The surface this minibinder covers is mostly helical. One stretch of the target offers histidine, methionine and tyrosine, another offers isoleucines and an alanine, and a loop carrying a glutamate runs between them. The target is a DUF1871 domain-containing protein from Bacillales.

Target sequence: MEVQVMHMMMYQALDQWDPFRCGEGNYDTEIADAIHAVHDLDSPDKLARKIQGIYEFSFESIIPLEQCKKMAETLLVIKNSGSCTI

The 94-residue starting binder: SSFAKELVNVAKKYIKDPKIQKKLEEIEESGEYSLELMKEILVKELDRLAKEYPRLRELIEKEKSLFLEAVKNGDAEEAARHARFAFFYVLLNQ

Co-folded model of the target and the binder:
């Protein structure tokens, strides 16, 4: 899987997630930070806490950790499907 | 039309040029939305970004092509998605 396709899949998953119901296109900075975190972290628990912190910083509201963990697992599946072809 | 309105929303969010922002505000105040005008505005901005970020040119051109195909097909959601991703990819790779 090409890196651009992997990033598109991650972007779509994160933007569709819309955890604060702000609508499409309102999370781009957080999504960029989350994608960078996915490349830095392989632990679903660490990634989930990082995602939670990224969104908390921007929105001053806490997404439940279980929700962040489900998203972290999704993003790691996307990353790991792409990494075998690089 | 609501198609043109969706493209105005994309352009307002991603195009930082103050002259374009003022033009978008005028369109919203007048309620005179033009799909062809919005297509032209977005294509020009994507072309500008392709020149500014040469290493991203191939992806920007691909998303521009998909955007234009979606506009031709009358698919507002698909058109907005491709334009948004092109702008996002510049942000991701800054």
């Amino acid at each position: 899987m090409e890196v651009q396709v992997m990033h598109m899949m991650m972007y779509q998953a994160l933007d569709q997630w819309d955890p604060f119901r702000c609508g499409e296109g309102n999370y781009d900075t957080e999504i960029a930070d989350a994608i960078h975190a996915v490349h830095d972290l392989d632990s679903p628990d660490k990634l989930a806490r990082k995602i939670q912190g990224i969104y908390e910083f921007s929105f001053e509201s806490i997404i439940p950790l279980e929700q962040c963990k489900k998203m972290a697992e999704t993003l790691l599946v996307i990353k790991n499907s792409g990494s075998c072809t690089i | 039309s609501s198609f043109a309105k969706e493209l105005v929303n994309v352009a307002k969010k991603y195009i930082k040029d103050p002259k374009i922002q003022k033009k978008l505000e005028e369109i919203e105040e007048s309620g005179e939305y033009s799909l062809e005008l919005m297509k032209e505005i977005l294509v020009k901005e994507l072309d500008r970004l392709a020149k500014e970020y040469p290493r991203l040119r191939e992806l920007i051109e691909k998303e521009k092509s998909l955007f234009l195909e979606a506009v031709k097909n009358g698919d507002a959601e698909e058109a907005a998605r491709h334009a948004r991703f092109a702008f996002f990819y510049v942000l991701l790779n800054q």

Nothing here has been assayed, so the structures and all effects on binding are a model's predictions. Each mutant is built from and compared with the reference, meaning the best design so far, which is initially the starting binder.

What happens when the binder takes K13→I and F88→I together? The result is a large predicted loss. In the reference, K13 on helix 1 rests against target G25 and hydrogen-bonds to target N26, while F88 on helix 5 nestles among target Y11, D28, I31, A32 and I35. Isoleucine has neither lysine's polar tip nor phenylalanine's broad ring. The mutant cannot be placed reliably on the target, and either swap could be responsible.

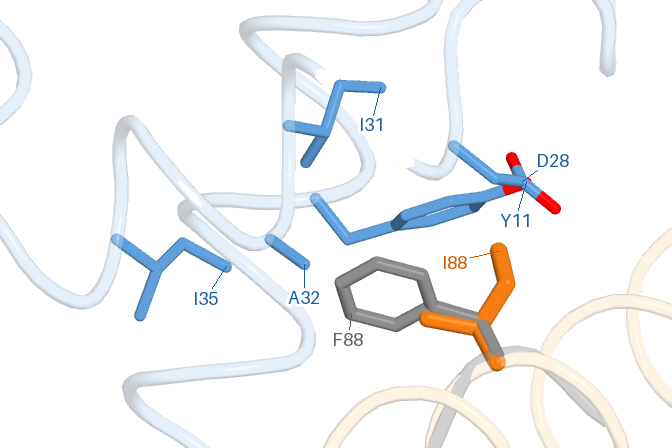
F88→I laid onto the reference pose, with the old side chain gray, the new one orange, and target Y11, D28, I31, A32 and I35 blue. Each close-up shows one of several predicted models, with close polar atoms joined by dashes; some don't hold up in repeat predictions, and the text doesn't count them.

Does F88→I fare differently alongside K13→A? This pair also underperforms badly in silico, with no dependable binding geometry. Alanine is too short to reproduce lysine's reach to the target loop. The missing ring at binder position 88 is a shared suspect, but both mutants also give up K13.

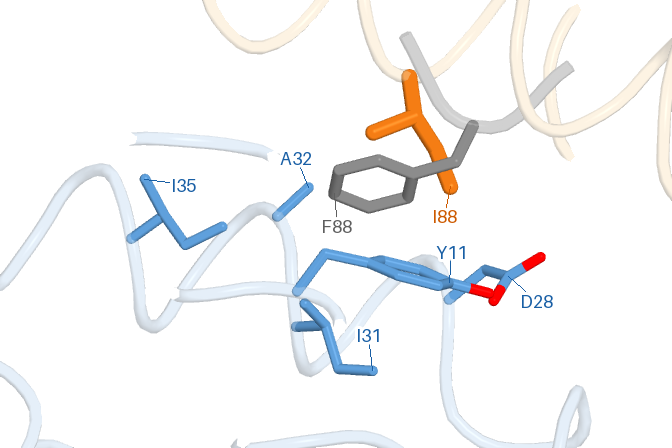
F88→I beside target Y11, D28, I31, A32 and I35.

How about F85→I with L92→W, both on helix 5? Together they are predicted to diminish binding sharply. Binder F85 lies against target H7, M8 and Y11. Binder L92 touches target H7, A32, I35 and H36, with a backbone hydrogen bond to that last histidine. The new contacts are uncertain, though isoleucine could leave a gap and tryptophan could crowd a space that fits leucine.

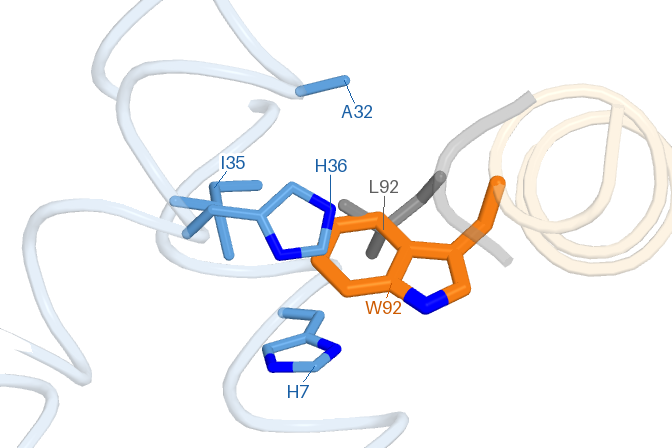
L92→W with target H7, A32, I35 and H36.

Can leucine stand in for two aromatic residues, through Y14→L and F88→L? The combination is computed to be strongly unfavorable. Binder Y14, on helix 1, leans on target D28 and hydrogen-bonds to it, a bond that leucine's side chain cannot make. At position 88, leucine stays hydrophobic but lacks the flat face of a ring. No trustworthy pose emerges, and the two effects cannot be separated.

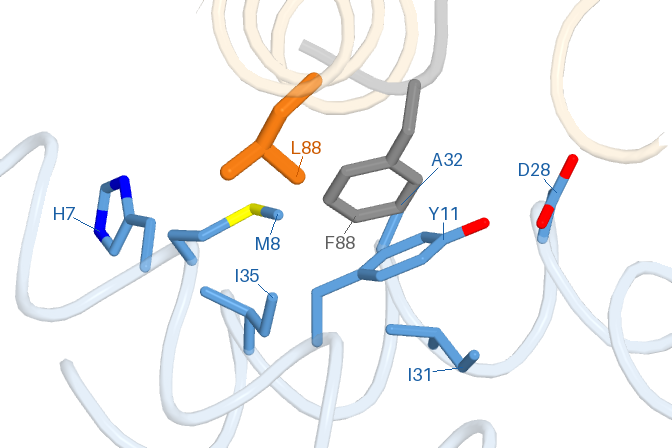
F88→L among target H7, M8, Y11, D28, I31, A32 and I35.

What does reversing a charge with R84→E do? On its own, it brings a large predicted loss. Binder R84, on helix 5, forms a salt bridge with E24 in the target loop. The mutant's placement is unresolved, but glutamate would turn that attraction into repulsion, which suggests that this acidic part of the target prefers a positive partner.

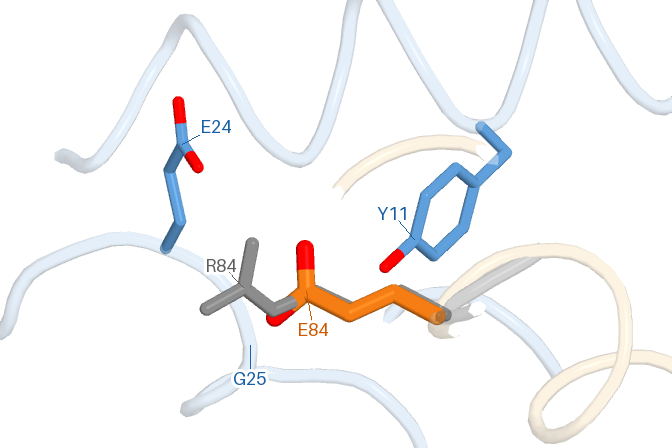
R84→E laid onto the reference pose near target Y11, E24 and G25.

What comes of pairing E6→R with R81→L? This mutant outperforms the reference by a wide margin in silico. On helix 1, E6 has no lasting target contact, whereas R6 forms a salt bridge with target E24. On helix 5, R81 only grazes target Q12, whereas L81 settles against target M8, Y11 and Q12, a plausible home for a nonpolar side chain.

Elsewhere, binder E63 gains a hydrogen bond to target Q4, binder H82 meets target M8, and binder R84 gains a hydrogen bond to target Y11. Neither swap can claim the credit alone, and both are carried into the new reference.

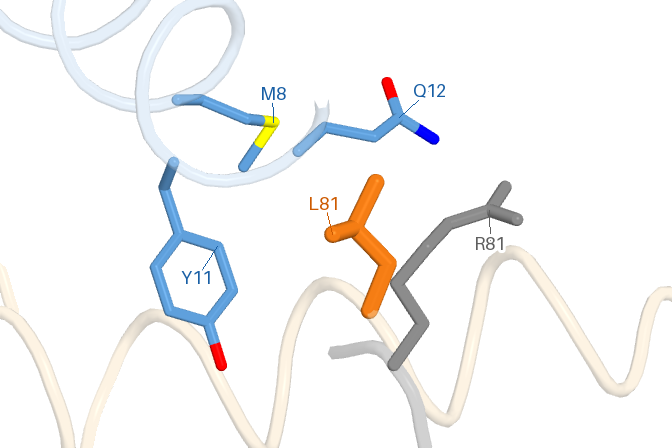
R81→L next to target M8, Y11 and Q12.

How does the interface respond to the added hydroxyl of F88→Y? The swap is predicted to diminish binding greatly, and it leaves the model unsure where the binder sits. Phenylalanine's neighbors include the nonpolar target residues I31, A32 and I35, where a hydroxyl may find neither room nor a bonding partner. This time the effect belongs to position 88 alone.

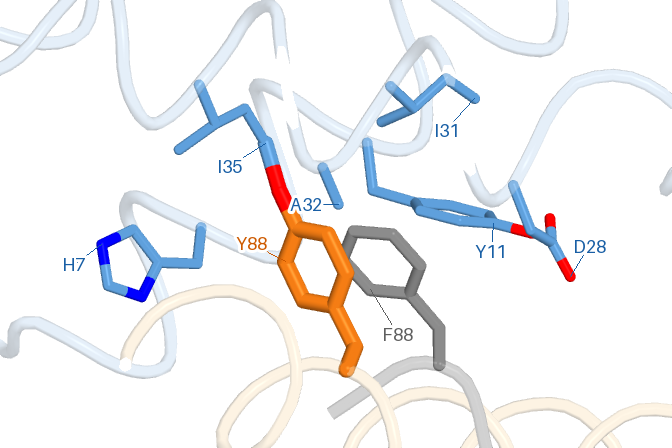
F88→Y with target H7, Y11, D28, I31, A32 and I35.

And a larger ring one helical turn away, F85→W? It is computed to be highly unfavorable. In the current reference, F85 fits against target Q4, H7, M8 and Y11. Tryptophan is still aromatic, so size or shape is the likely problem, although there is no reliable complex in which to confirm a clash.

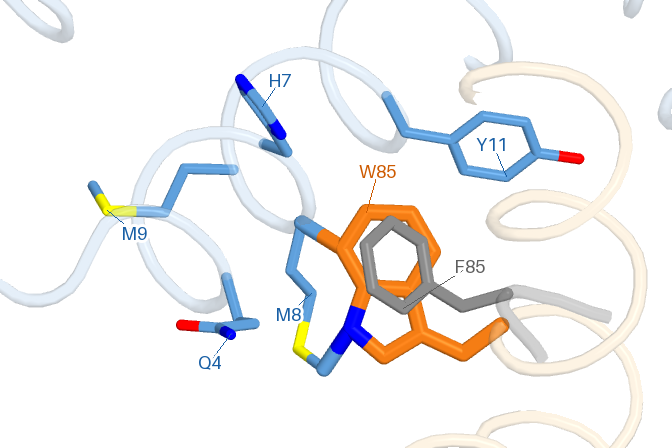
F85→W near target Q4, H7, M8, M9 and Y11.

What if position 88 takes a charge, with F88→R? The mutant falls far short of the reference, a large predicted loss. Target D28 is a conceivable partner for arginine, but the original ring also covers target Y11, I31, A32 and I35. No convincing arrangement appears, probably because a flexible, charged side chain is a poor cover for that largely hydrophobic patch.

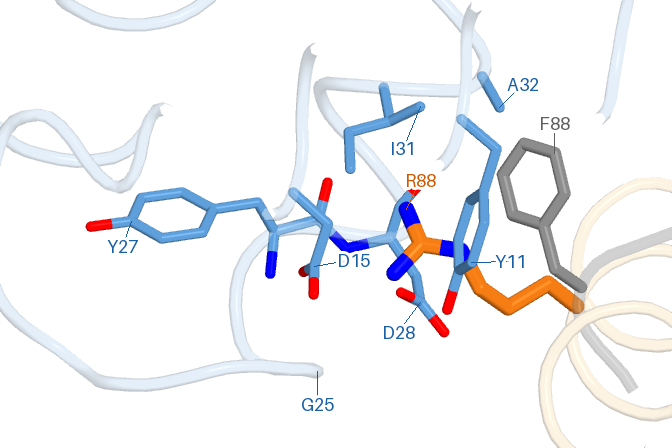
F88→R laid onto the reference pose, with target residues including Y11, D15, D28, I31 and A32.

How do E63→L and F85→I perform together? They underperform severely in silico. Leucine on helix 4 cannot keep E63's hydrogen bond to target Q4, and isoleucine removes the ring lying against target Q4, H7, M8 and Y11. The mutant's own contacts are unclear. Both pairs containing F85→I fare poorly, though neither isolates it.

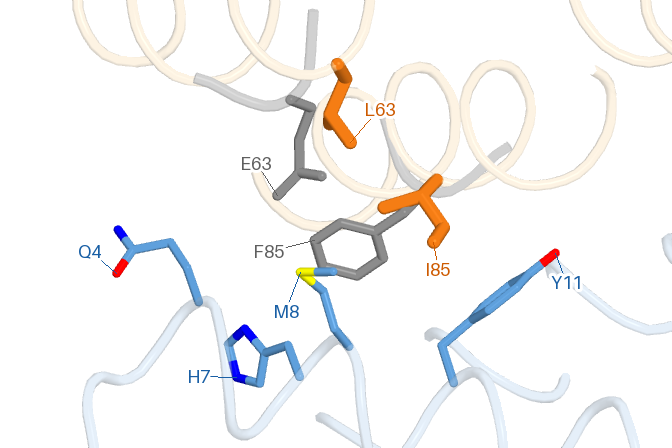
F85→I and E63→L beside target Q4, H7, M8 and Y11.

What is the effect of K13→Y by itself? It is computed to be unfavorable. Tyrosine lies against target N26 and D28 and hydrogen-bonds to the backbone of target D28 and T29. In exchange, lysine's contact with target G25 and its hydrogen bond to N26 disappear, and binder H82 loses touch with target M8. The new interactions apparently do not repay the old ones.

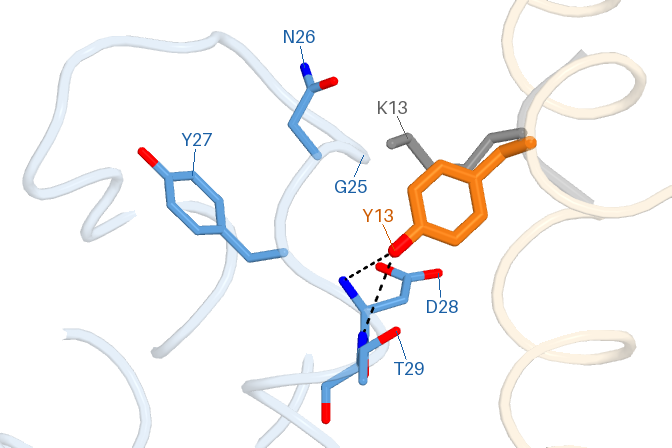
K13→Y with target G25 through T29, the old binder laid onto the new pose.

Suppose two long, basic side chains become short and neutral, through K13→S and R84→N? Binding is predicted to diminish steeply. By now binder R84 forms salt bridges with target D15 and E24, rests against target Y11 and E24, and hydrogen-bonds to that tyrosine. Asparagine lacks the charge and length for this role, and serine may not reach target N26. The pose is indeterminate, but the outcome agrees with that of R84→E.

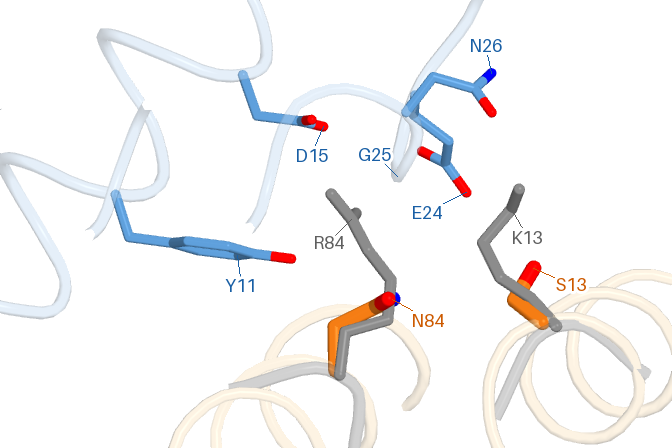
R84→N and K13→S laid onto the reference pose near target Y11, D15, E24, G25 and N26.

Where does R6→I leave the design? It gives a predicted loss. The salt bridge to target E24 vanishes, and isoleucine finds no stable contact in its place. Binder R84 also stops lying closely against target Y11 and E24. This single swap suggests that arginine contributes at position 6, perhaps partly by steadying the interface around R84.

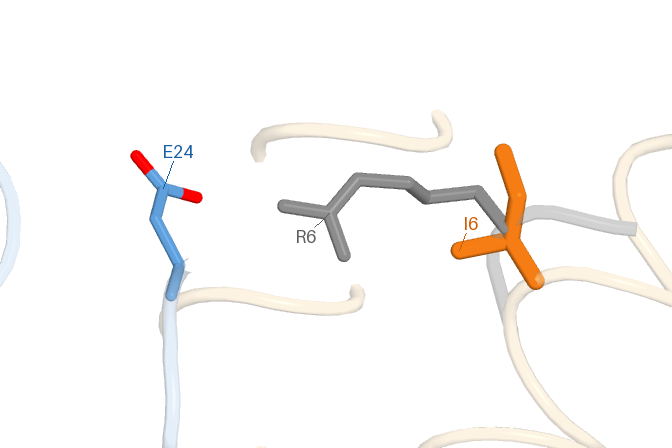
R6→I and target E24.

What follows from L59→Q and K62→E on helix 4? The pair is predicted to boost binding, and it becomes the reference. Like the leucine before it, Q59 touches target Q4 and shares a backbone hydrogen bond with it. Binder K62 only brushes target Q4, while its replacement sits near the like charge of target E2. Binder Y89 also loses its hydrogen bond and packing with target H7. These contacts do not explain the gain.

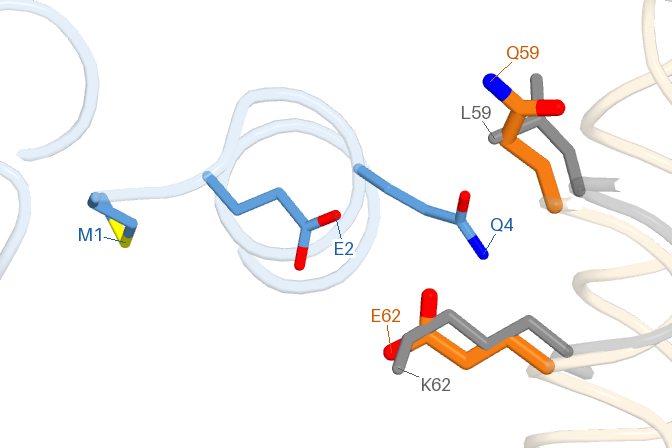
L59→Q and K62→E near target M1, E2 and Q4.

How does Y89→I on helix 5 compare? It is computed to be favorable and is carried forward. Tyrosine at this point rests only on target Q4, which isoleucine hardly reaches. Meanwhile, contacts seen earlier return: binder L81 with target Q12, and binder F85 with target Q4. A smaller side chain may let its neighbors on the helix seat better.

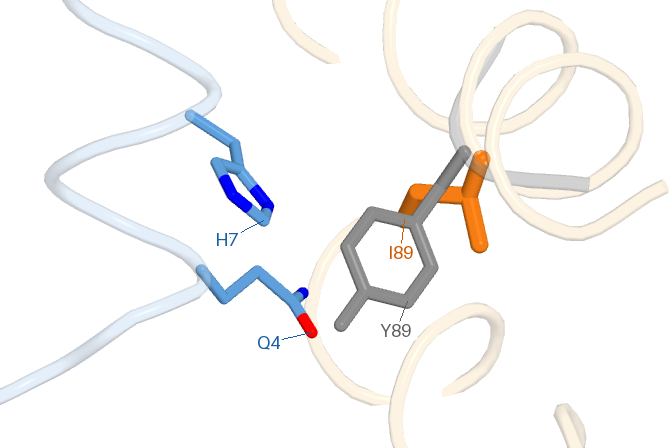
Y89→I beside target Q4 and H7.

What if leucine and phenylalanine trade places, through L81→F and F88→L? The predicted loss is large, and the binder's position becomes uncertain. A ring might crowd the spot where L81 meets target M8, Y11 and Q12, while leucine may underfill the patch around target I31 and I35. Either could matter, though every mutant lacking F88 has done very poorly.

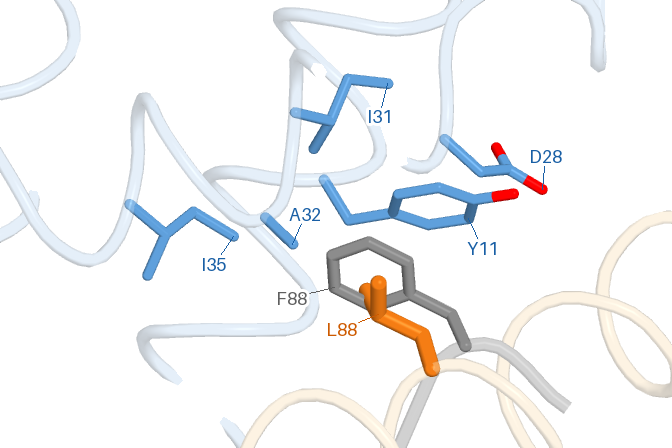
F88→L with target Y11, D28, I31, A32 and I35.

What do Y14→I and Q59→S do in combination? They come out about even in silico, so the reference stays. Isoleucine gives up tyrosine's hydrogen bonds to target Y11 and D28 and makes no persistent contact. Serine keeps the backbone hydrogen bond with target Q4 and trades packing for further hydrogen bonding there. Binder I89 now rests on target Q4, while binder K13 leaves target G25. Either the swaps offset each other or neither matters much.

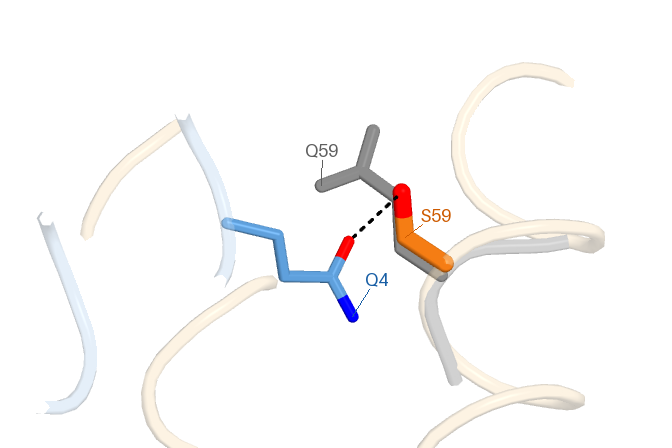
Q59→S next to target Q4.

The best design overall is the reference that emerges from Y89→I, carrying E6→R, L59→Q, K62→E, R81→L and Y89→I. It far outperforms the starting binder in silico, and its interface is modelled with confidence.

Its sequence: SSFAKRLVNVAKKYIKDPKIQKKLEEIEESGEYSLELMKEILVKELDRLAKEYPRLREQIEEEKSLFLEAVKNGDAEEAALHARFAFFIVLLNQ

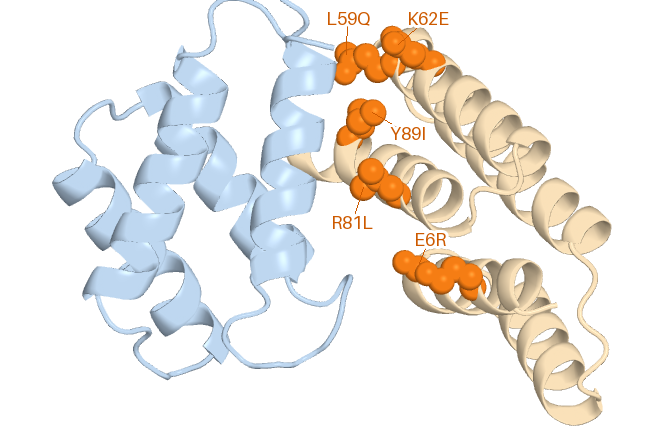
The whole final complex, with the target pale blue, the binder pale orange, and side chains that differ from the start as orange spheres.

What this target wants, as far as the predictions go, is a closely fitted hydrophobic face on binder helix 5. They favor phenylalanine at 88 against target Y11, I31, A32 and I35, and phenylalanine at 85 against target H7, M8 and Y11. Leucines at binder positions 81 and 92 extend that face, although the evidence for them comes only from paired swaps. At binder position 89, isoleucine is preferred to tyrosine.

Around that face, the predictions favor long, positive side chains: arginine at 84 for target D15 and E24, arginine at 6 for target E24, and lysine at 13 for target G25 and N26. Binder Q59 and E62 are favored as a pair for unclear reasons, and Y14 appears replaceable, at least alongside Q59→S. The changes to avoid are a hydroxyl or positive charge at 88, a bulkier ring at 85, and the removal of positive charge facing target E24. Aliphatic replacements for either phenylalanine also look like poor bets, since every mutant containing one brings a large predicted loss.